Researcher: The site on our target, a RidA family protein from Chloroflexota, has a helical arginine standing among acidic side chains. We are fitting a nanobody to it.

The target sequence is MAKEVVAGNPGAPFAKAIKINGLMFTSGNCAAGDGIQAQTRQVLSNLEEILQAEGSSLKDVVKATVYLTNMADFSAMNETYVEIFGDDRPARTTVGVKELARDDFLIEIDLVVAL

The starting nanobody is QVQLQESGGGLVQAGGSLRLSCAASGSISSNNYMGWYRQAPGKQREFVAISLEGGTNYAGSVKGRFTISRDNAKNTVYLQMNSLEPEDTAVYYCNVLKDGKLYWGQGTQVTVSA

Here is the predicted structure of the unmutated complex.
């Protein structure tokens, strides 16, 4: 089936998301913020805005992939993550990575969403 | 800058109800999450409830008894607290995340007597 592109900002080298076969795959999202909990909340808020614009919500997420630059942040990230996902928790992968696109980013998240 | 002001706390007997309000000054929108947290004496501040753009979530200890709601036109979030227990005694804080920064109110005291 043909893919549907949710376009990113002008000039961006990637789509905001791709829809195909009843699923939506978002690009990875990062956000500035003072520490892991502020960044986690901001990233998930930005992702929720993208989902809402496409007629979906965080409750429709089936897979989240979480990238951390420091695994010492795992517990604090989880605290904020579960506050936001509540009982509608998707499948999840969490991994530590050496670095993200900017050195002040502590976390990146991408989502797979059931439409 | 965002400033938050909580109100509606007080003394109530167990089984009673209170409604807290938190008014935000400054520019916020529906995608700026607002939440309630509480801190009992000698304990760490803990999550109570959060208002997302597409819904609400609660800590397990308050689910079914507390309800968060939001009036975006007034930049105000509410916490309706029913079936209050002495263990709910705490200072209640609201917060909002805007532009990567968490803003906190000064808190309102809720005291639940046996």
């Amino acid at each position: 089936m043909a893919k549907e592109v949710v376009a990113g900002n002008p000039g961006a080298p990637f789509a905001k998301a791709i829809k195909i076969n009843g699923l939506m795959f978002t690009s990875g999202n990062c956000a500035a913020g003072d520490g892991i909990q502020a960044q986690t909340r901001q990233v998930l808020s930005n992702l929720e805005e993208i989902l809402q614009a496409e007629g979906s919500s965080l409750k429709d997420v089936v897979k989240a992939t979480v990238y951390l630059t420091n695994m010492a942040d795992f517990s604090a990230m989880n605290e904020t993550y579960v506050e936001i996902f509540g009982d509608d928790r998707p499948a999840r992968t969490t991994v530590g990575v050496k670095e993200l696109a900017r050195d002040d980013f502590l976390i990146e998240i991408d989502l797979v969403v059931a439409l | 800058q965002v400033q938050l002001q909580e109100s509606g706390g007080g003394l109530v007997q167990a089984g009673g109800s209170l409604r807290l309000s938190c008014a935000a000054s400054g520019s916020i929108s529906s995608n700026n999450y607002m939440g309630w947290y509480r801190q009992a004496p000698g304990k760490q501040r803990e999550f109570v409830a959060i208002s997302l753009e597409g819904g609400t979530n609660y800590a397990g200890s308050v689910k079914g008894r507390f309800t968060i709601s939001r009036d975006n036109a007034k930049n105000t979030v509410y916490l309706q607290m029913n079936s209050l227990e002495p263990e709910d005694t705490a200072v209640y804080y609201c917060n909002v995340l805007k532009d990567g920064k968490l803003y906190w109110g000064q808190g309102t005291q809720v005291t639940v007597s046996a």

How does it sit?

Modeller: All structures and binding effects here are computed, and none is measured. Numbering runs sequentially along each chain, with no antibody scheme. The arginine is the target's Arg41, which is met by the binder's Tyr33, Tyr37, Asn95, Leu97 and Leu102. CDR1 and CDR2 follow the same helix toward the target's Glu48 and Glu49, while CDR2 and the framework also reach its Glu83 and Ile84. CDR3 extends to the target loop carrying Asp34.

Researcher: The first round is K101H, in CDR3. What happens?

Modeller: It gives a predicted gain and is carried forward. The binder's Lys101 only grazes the target's Asp34, whereas histidine hydrogen-bonds to it. The backbone of binder Tyr33 also gains a hydrogen bond to Arg41. A shorter, less flexible donor may suit this aspartate better than a loosely placed charge.

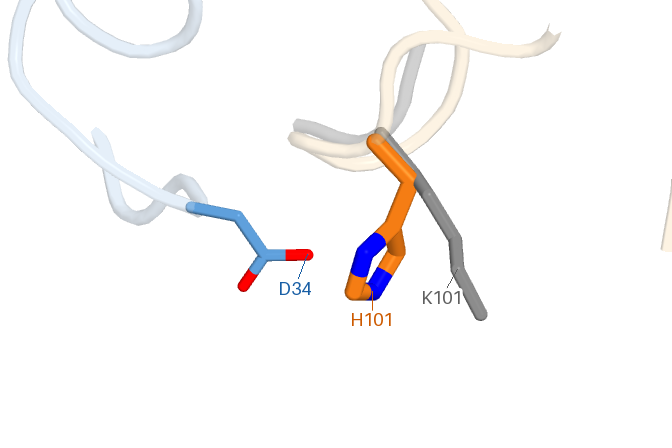
K101H is shown beside the target's Asp34, with the old side chain gray, the new one orange and target residues blue. The close-ups each come from a single predicted structure, whose polar contacts are dashed; the text counts only contacts that most of the models share.

Researcher: What about L97D, also in CDR3?

Modeller: That design is far less likely to bind, by the model, so leucine stays. Leu97 rests against the target's Ala38, Arg41 and Gln42. The variant has no reliable placement, so I cannot describe its contacts. An acid near arginine sounds attractive, but it probably sacrifices nonpolar contact and is costly to strip of water.

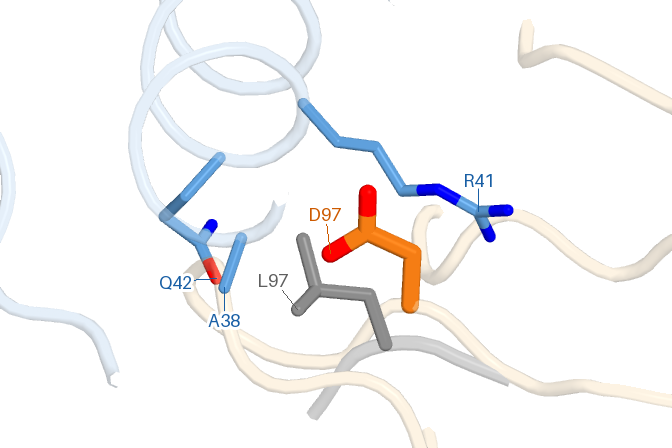
L97D is overlaid on the earlier design's pose, near the target's Ala38, Arg41 and Gln42.

Researcher: And L97F at the same position?

Modeller: Computed binding goes down sharply, and the edit is dropped. Again the model cannot settle on a pose. Phenylalanine is nonpolar like leucine, but its broad, rigid ring may not fit the space by the target's Ala38, Arg41 and Gln42.

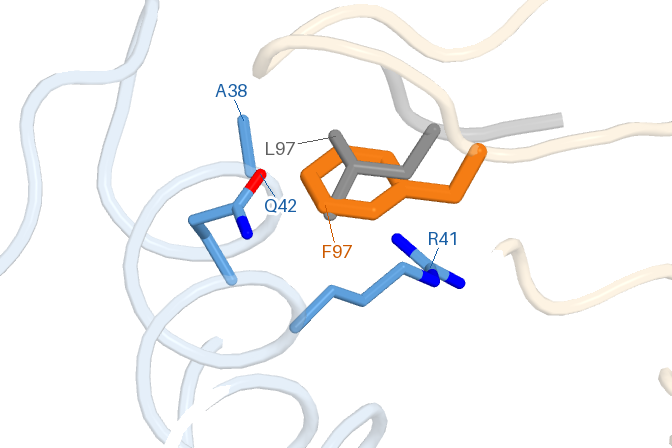
L97F is shown with the target's Ala38, Arg41 and Gln42.

Researcher: How does E53I in CDR2 fare?

Modeller: It is a large predicted gain and joins K101H in the best design so far. The binder's Glu53 puts a negative charge close to the target's Glu48. Isoleucine removes that charge, keeps the backbone hydrogen bond to Glu48, and lies against the target's Glu48, Glu49 and Gln52. Relief of repulsion is the likely reason, and it seems to outweigh a lost hydrogen bond between binder Tyr37 and Arg41.

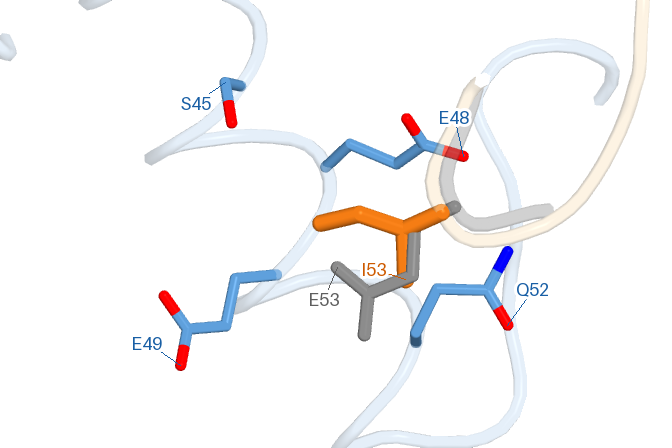
E53I is shown among the target's Ser45, Glu48, Glu49 and Gln52.

Researcher: Next is G35F, in CDR1.

Modeller: The score is essentially unchanged, so glycine remains. Gly35 scarcely reaches the target's Arg41, while phenylalanine presses against it, and binder Tyr37 recovers its bond to that arginine. Binder Tyr33 gains a hydrogen bond to the backbone of target Ser45, but loses its hold on Arg41 and its packing against Glu48. The gains and losses appear to cancel.

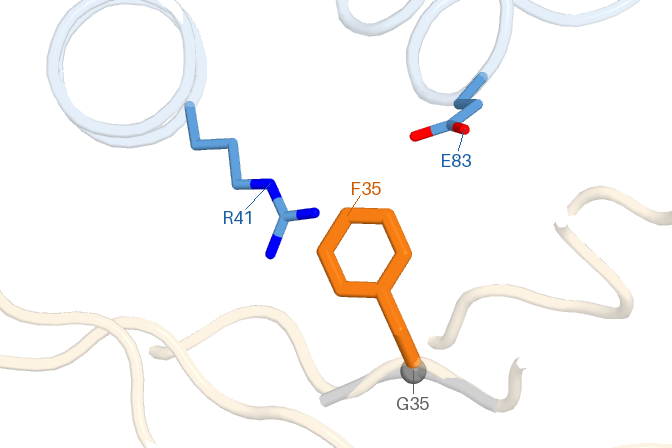
G35F is shown near the target's Arg41 and Glu83.

Researcher: What does N31K do in that same loop?

Modeller: It is predicted to stabilize the complex, and it is kept alongside K101H+E53I. The binder's Asn31 hydrogen-bonds to the target's Glu49, and lysine makes a salt bridge there instead, preserving the backbone bond to target Ser45. Binder Tyr37 also regains its bond to Arg41. A positive charge plausibly complements this acidic stretch of helix.

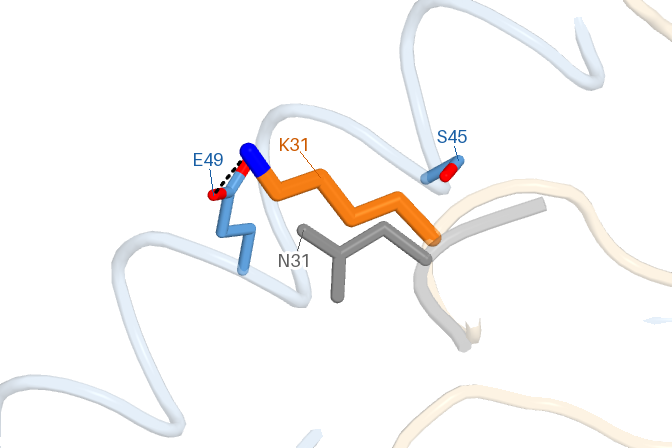
N31K is shown with the target's Ser45 and Glu49.

Researcher: Back in CDR3, how about G100L?

Modeller: It is inferior by the score to the best design so far and is set aside. Gly100 makes a backbone-to-backbone hydrogen bond with the target's Asp34. Leucine keeps this and adds contact with target Ala32, so the contacts don't explain the loss. Perhaps the loop needs a backbone shape that glycine adopts most easily.

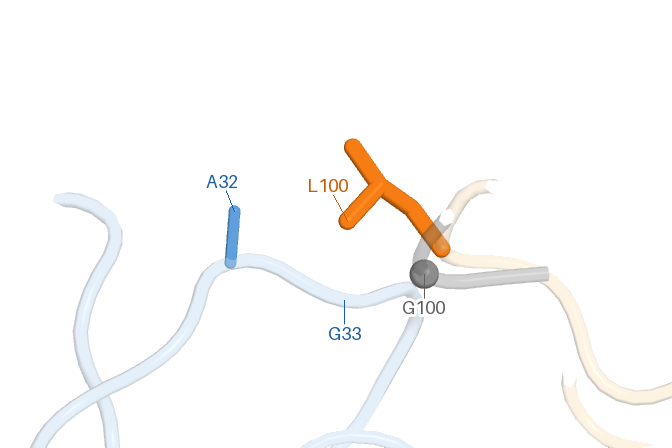
G100L is shown beside the target's Ala32 and Gly33.

Researcher: And N57S, in CDR2?

Modeller: That brings a large predicted loss, so asparagine stays. Asn57 hydrogen-bonds to the backbone of the target's Glu83 and Ile84 and nestles against its Gly86. Serine retains only the bond to Glu83, and binder Tyr33 loses its backbone bond to Arg41. The shorter side chain probably cannot span this helix end as the amide does.

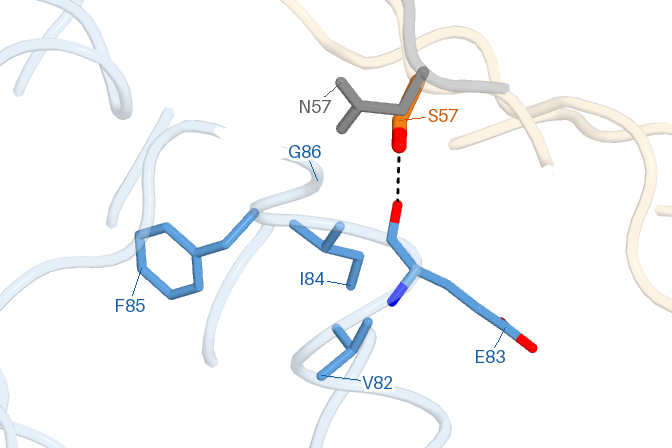
N57S is shown along the target's stretch from Val82 to Gly86.

Researcher: What comes of Y33Q, in CDR1?

Modeller: It is predicted to destabilize the complex greatly and is not kept. The binder's Tyr33 lies against the target's Arg41, Ser45, Glu48 and Ile84, and hydrogen-bonds to Glu48 and the backbone of Leu44. Glutamine manages just a bond to Arg41 and contact with Ser45. Binder His101 and Leu102 gain some packing, but that apparently cannot replace a ring bridging both target helices.

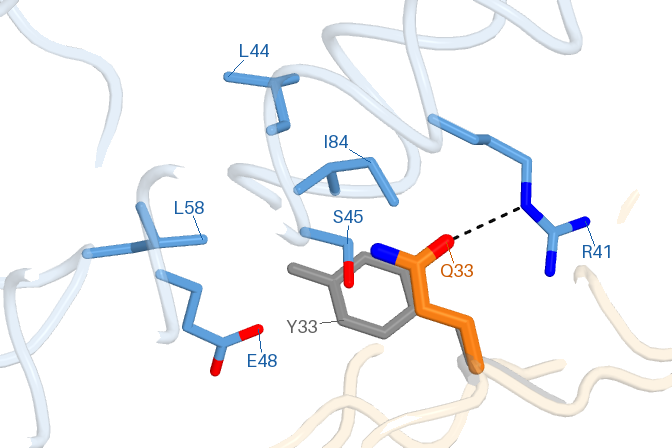
Y33Q is shown among the target's Arg41, Leu44, Ser45, Glu48, Leu58 and Ile84.

Researcher: How does L97I compare?

Modeller: It comes out about level by the score, and leucine is retained. Isoleucine covers the same target residues, Ala38, Arg41 and Gln42. Binder Asp99 gains a backbone bond to Gln42, while Lys31 and Tyr33 give up some contacts with that helix. Taken with aspartate and phenylalanine, this suggests the spot suits a medium-sized aliphatic side chain.

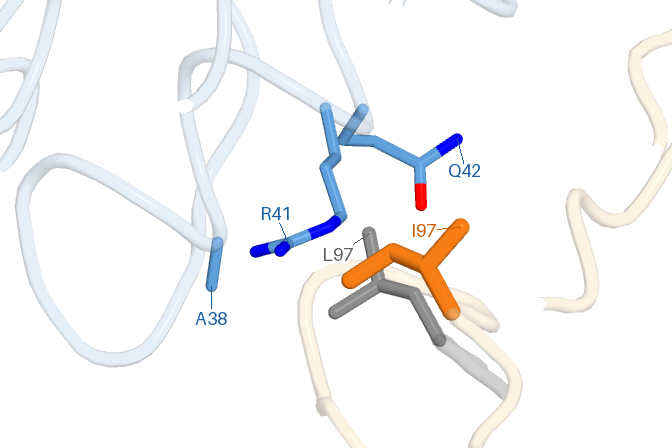
L97I is shown against the target's Ala38, Arg41 and Gln42.

Researcher: What about G100N?

Modeller: Computed binding goes down, so Gly100 stays. Asparagine touches the target's Ala32 but lacks glycine's backbone bond to Asp34. That may contribute, though leucine keeps the bond and still scores lower.

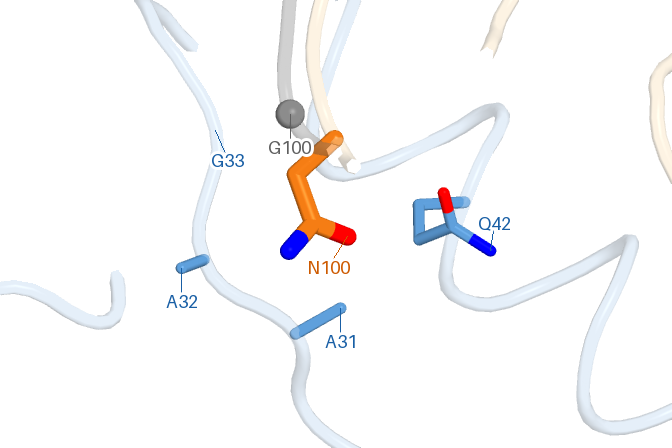
G100N is shown near the target's Ala31, Ala32, Gly33 and Gln42.

Researcher: And G100Y?

Modeller: This too is a predicted loss and goes no further. Tyrosine reaches the target's Ala32 and Gln42, again without the backbone bond to Asp34. Aliphatic, polar and aromatic replacements all trail glycine, so I infer that a side chain itself is unwelcome at this point in the loop.

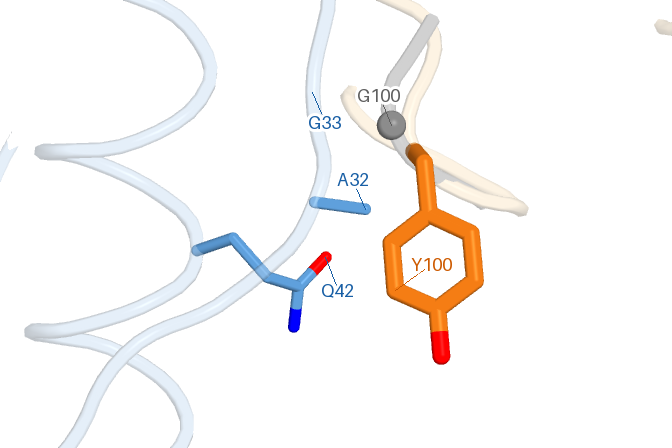
G100Y is shown near the target's Ala32, Gly33 and Gln42.

Researcher: What happens with N57Y?

Modeller: The model rates it far less likely to bind, and Asn57 remains. No trustworthy pose emerges. Tyrosine may be too bulky to take over asparagine's bonds to the backbone of target Glu83 and Ile84. Since serine also fares badly, both length and hydrogen-bond geometry seem to matter.

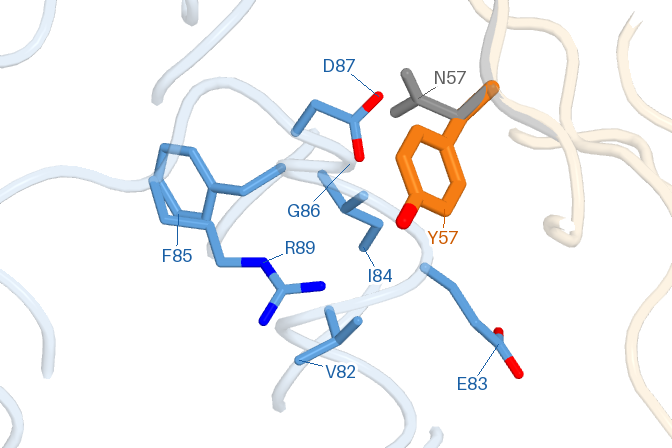
N57Y is overlaid on the earlier design's pose, by the target's Val82 to Asp87 and Arg89.

Researcher: How does Y33S do?

Modeller: It is far inferior by the score, so tyrosine stays. Serine hydrogen-bonds to the target's Arg41 but gives up the ring's packing and the bonds to Leu44 and Glu48. Binder Ile50 and Gly54 find new contacts, while Lys31, Tyr37 and Ile53 lose hydrogen bonds. As with glutamine, polar contact with Arg41 seems a poor substitute for filling this space.

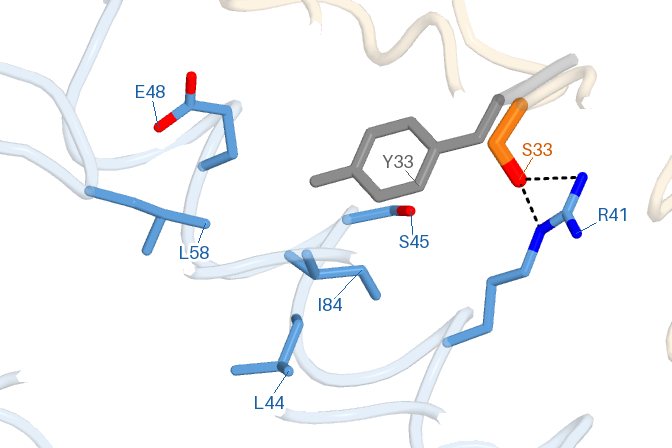
Y33S is shown among the target's Arg41, Leu44, Ser45, Glu48, Leu58 and Ile84.

Researcher: And I50Y, in CDR2?

Modeller: A large predicted loss follows, and the edit is discarded. The binder's Ile50 only brushes the target's Arg41, Glu83 and Ile84, and the tyrosine variant cannot be placed with confidence. Light contact need not mean spare room, and the ring may crowd the center of the interface.

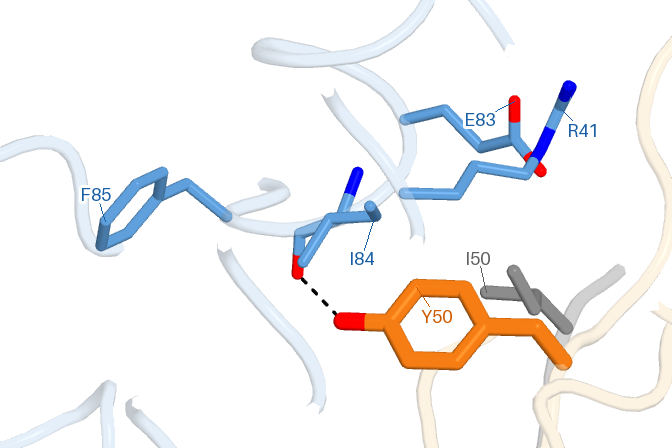
I50Y is shown with the target's Arg41, Glu83, Ile84 and Phe85.

Researcher: What about L52F, nearby?

Modeller: Computed binding falls steeply, so leucine is kept. Leu52 leans on the target's Ile84, and phenylalanine extends to its Glu48 and Leu58 as well. Other new contacts appear, but binder Lys31 loses its backbone bond to Ser45, and Tyr33 loses its bonds to Arg41 and Leu44. The larger ring may push CDR1 out of its seat.

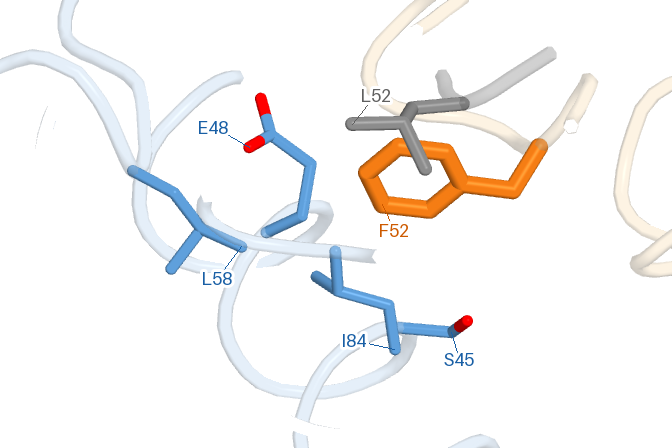
L52F is shown with the target's Ser45, Glu48, Leu58 and Ile84.

Researcher: Which design is best overall?

Modeller: The one carrying N31K+E53I+K101H. It is far superior to the start by the score, and its predicted interface is confident.

Its sequence is QVQLQESGGGLVQAGGSLRLSCAASGSISSKNYMGWYRQAPGKQREFVAISLIGGTNYAGSVKGRFTISRDNAKNTVYLQMNSLEPEDTAVYYCNVLKDGHLYWGQGTQVTVSA

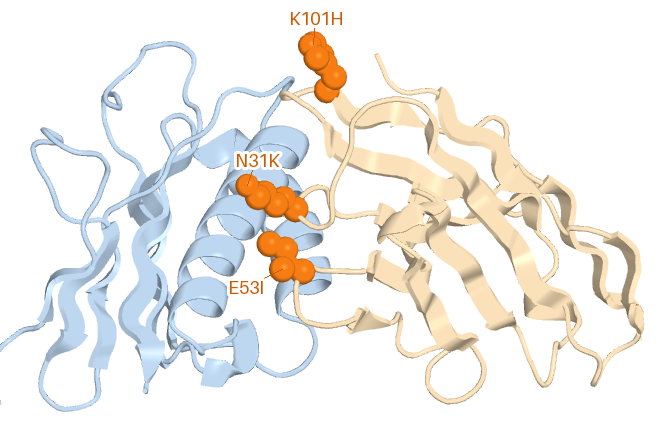
The whole final complex is shown with the target pale blue, the binder pale orange and the side chains changed from the start as orange spheres.

Researcher: So what does this target want from a binder?

Modeller: The predictions favor a tyrosine at binder position 33 bridging the helices, an asparagine at 57 bonding to the backbone of target Glu83 and Ile84, and leucine or isoleucine at 97 against Arg41. Facing the target's Glu48 and Glu49, they favor a nonpolar residue at 53 and a positive one at 31. By its Asp34, they prefer glycine at 100 and histidine at 101. The binder's Tyr37, Phe47, Lys63 and Asn95 also contribute modelled contacts, though no round tests them.

They disfavor acids at binder positions 53 and 97, smaller polar residues at 33, serine at 57, and aromatic rings at 50, 52, 57 and 97. Extra contact alone brings no predicted gain at 35, 52 or 100, so matching charge while preserving the existing fit looks the better course.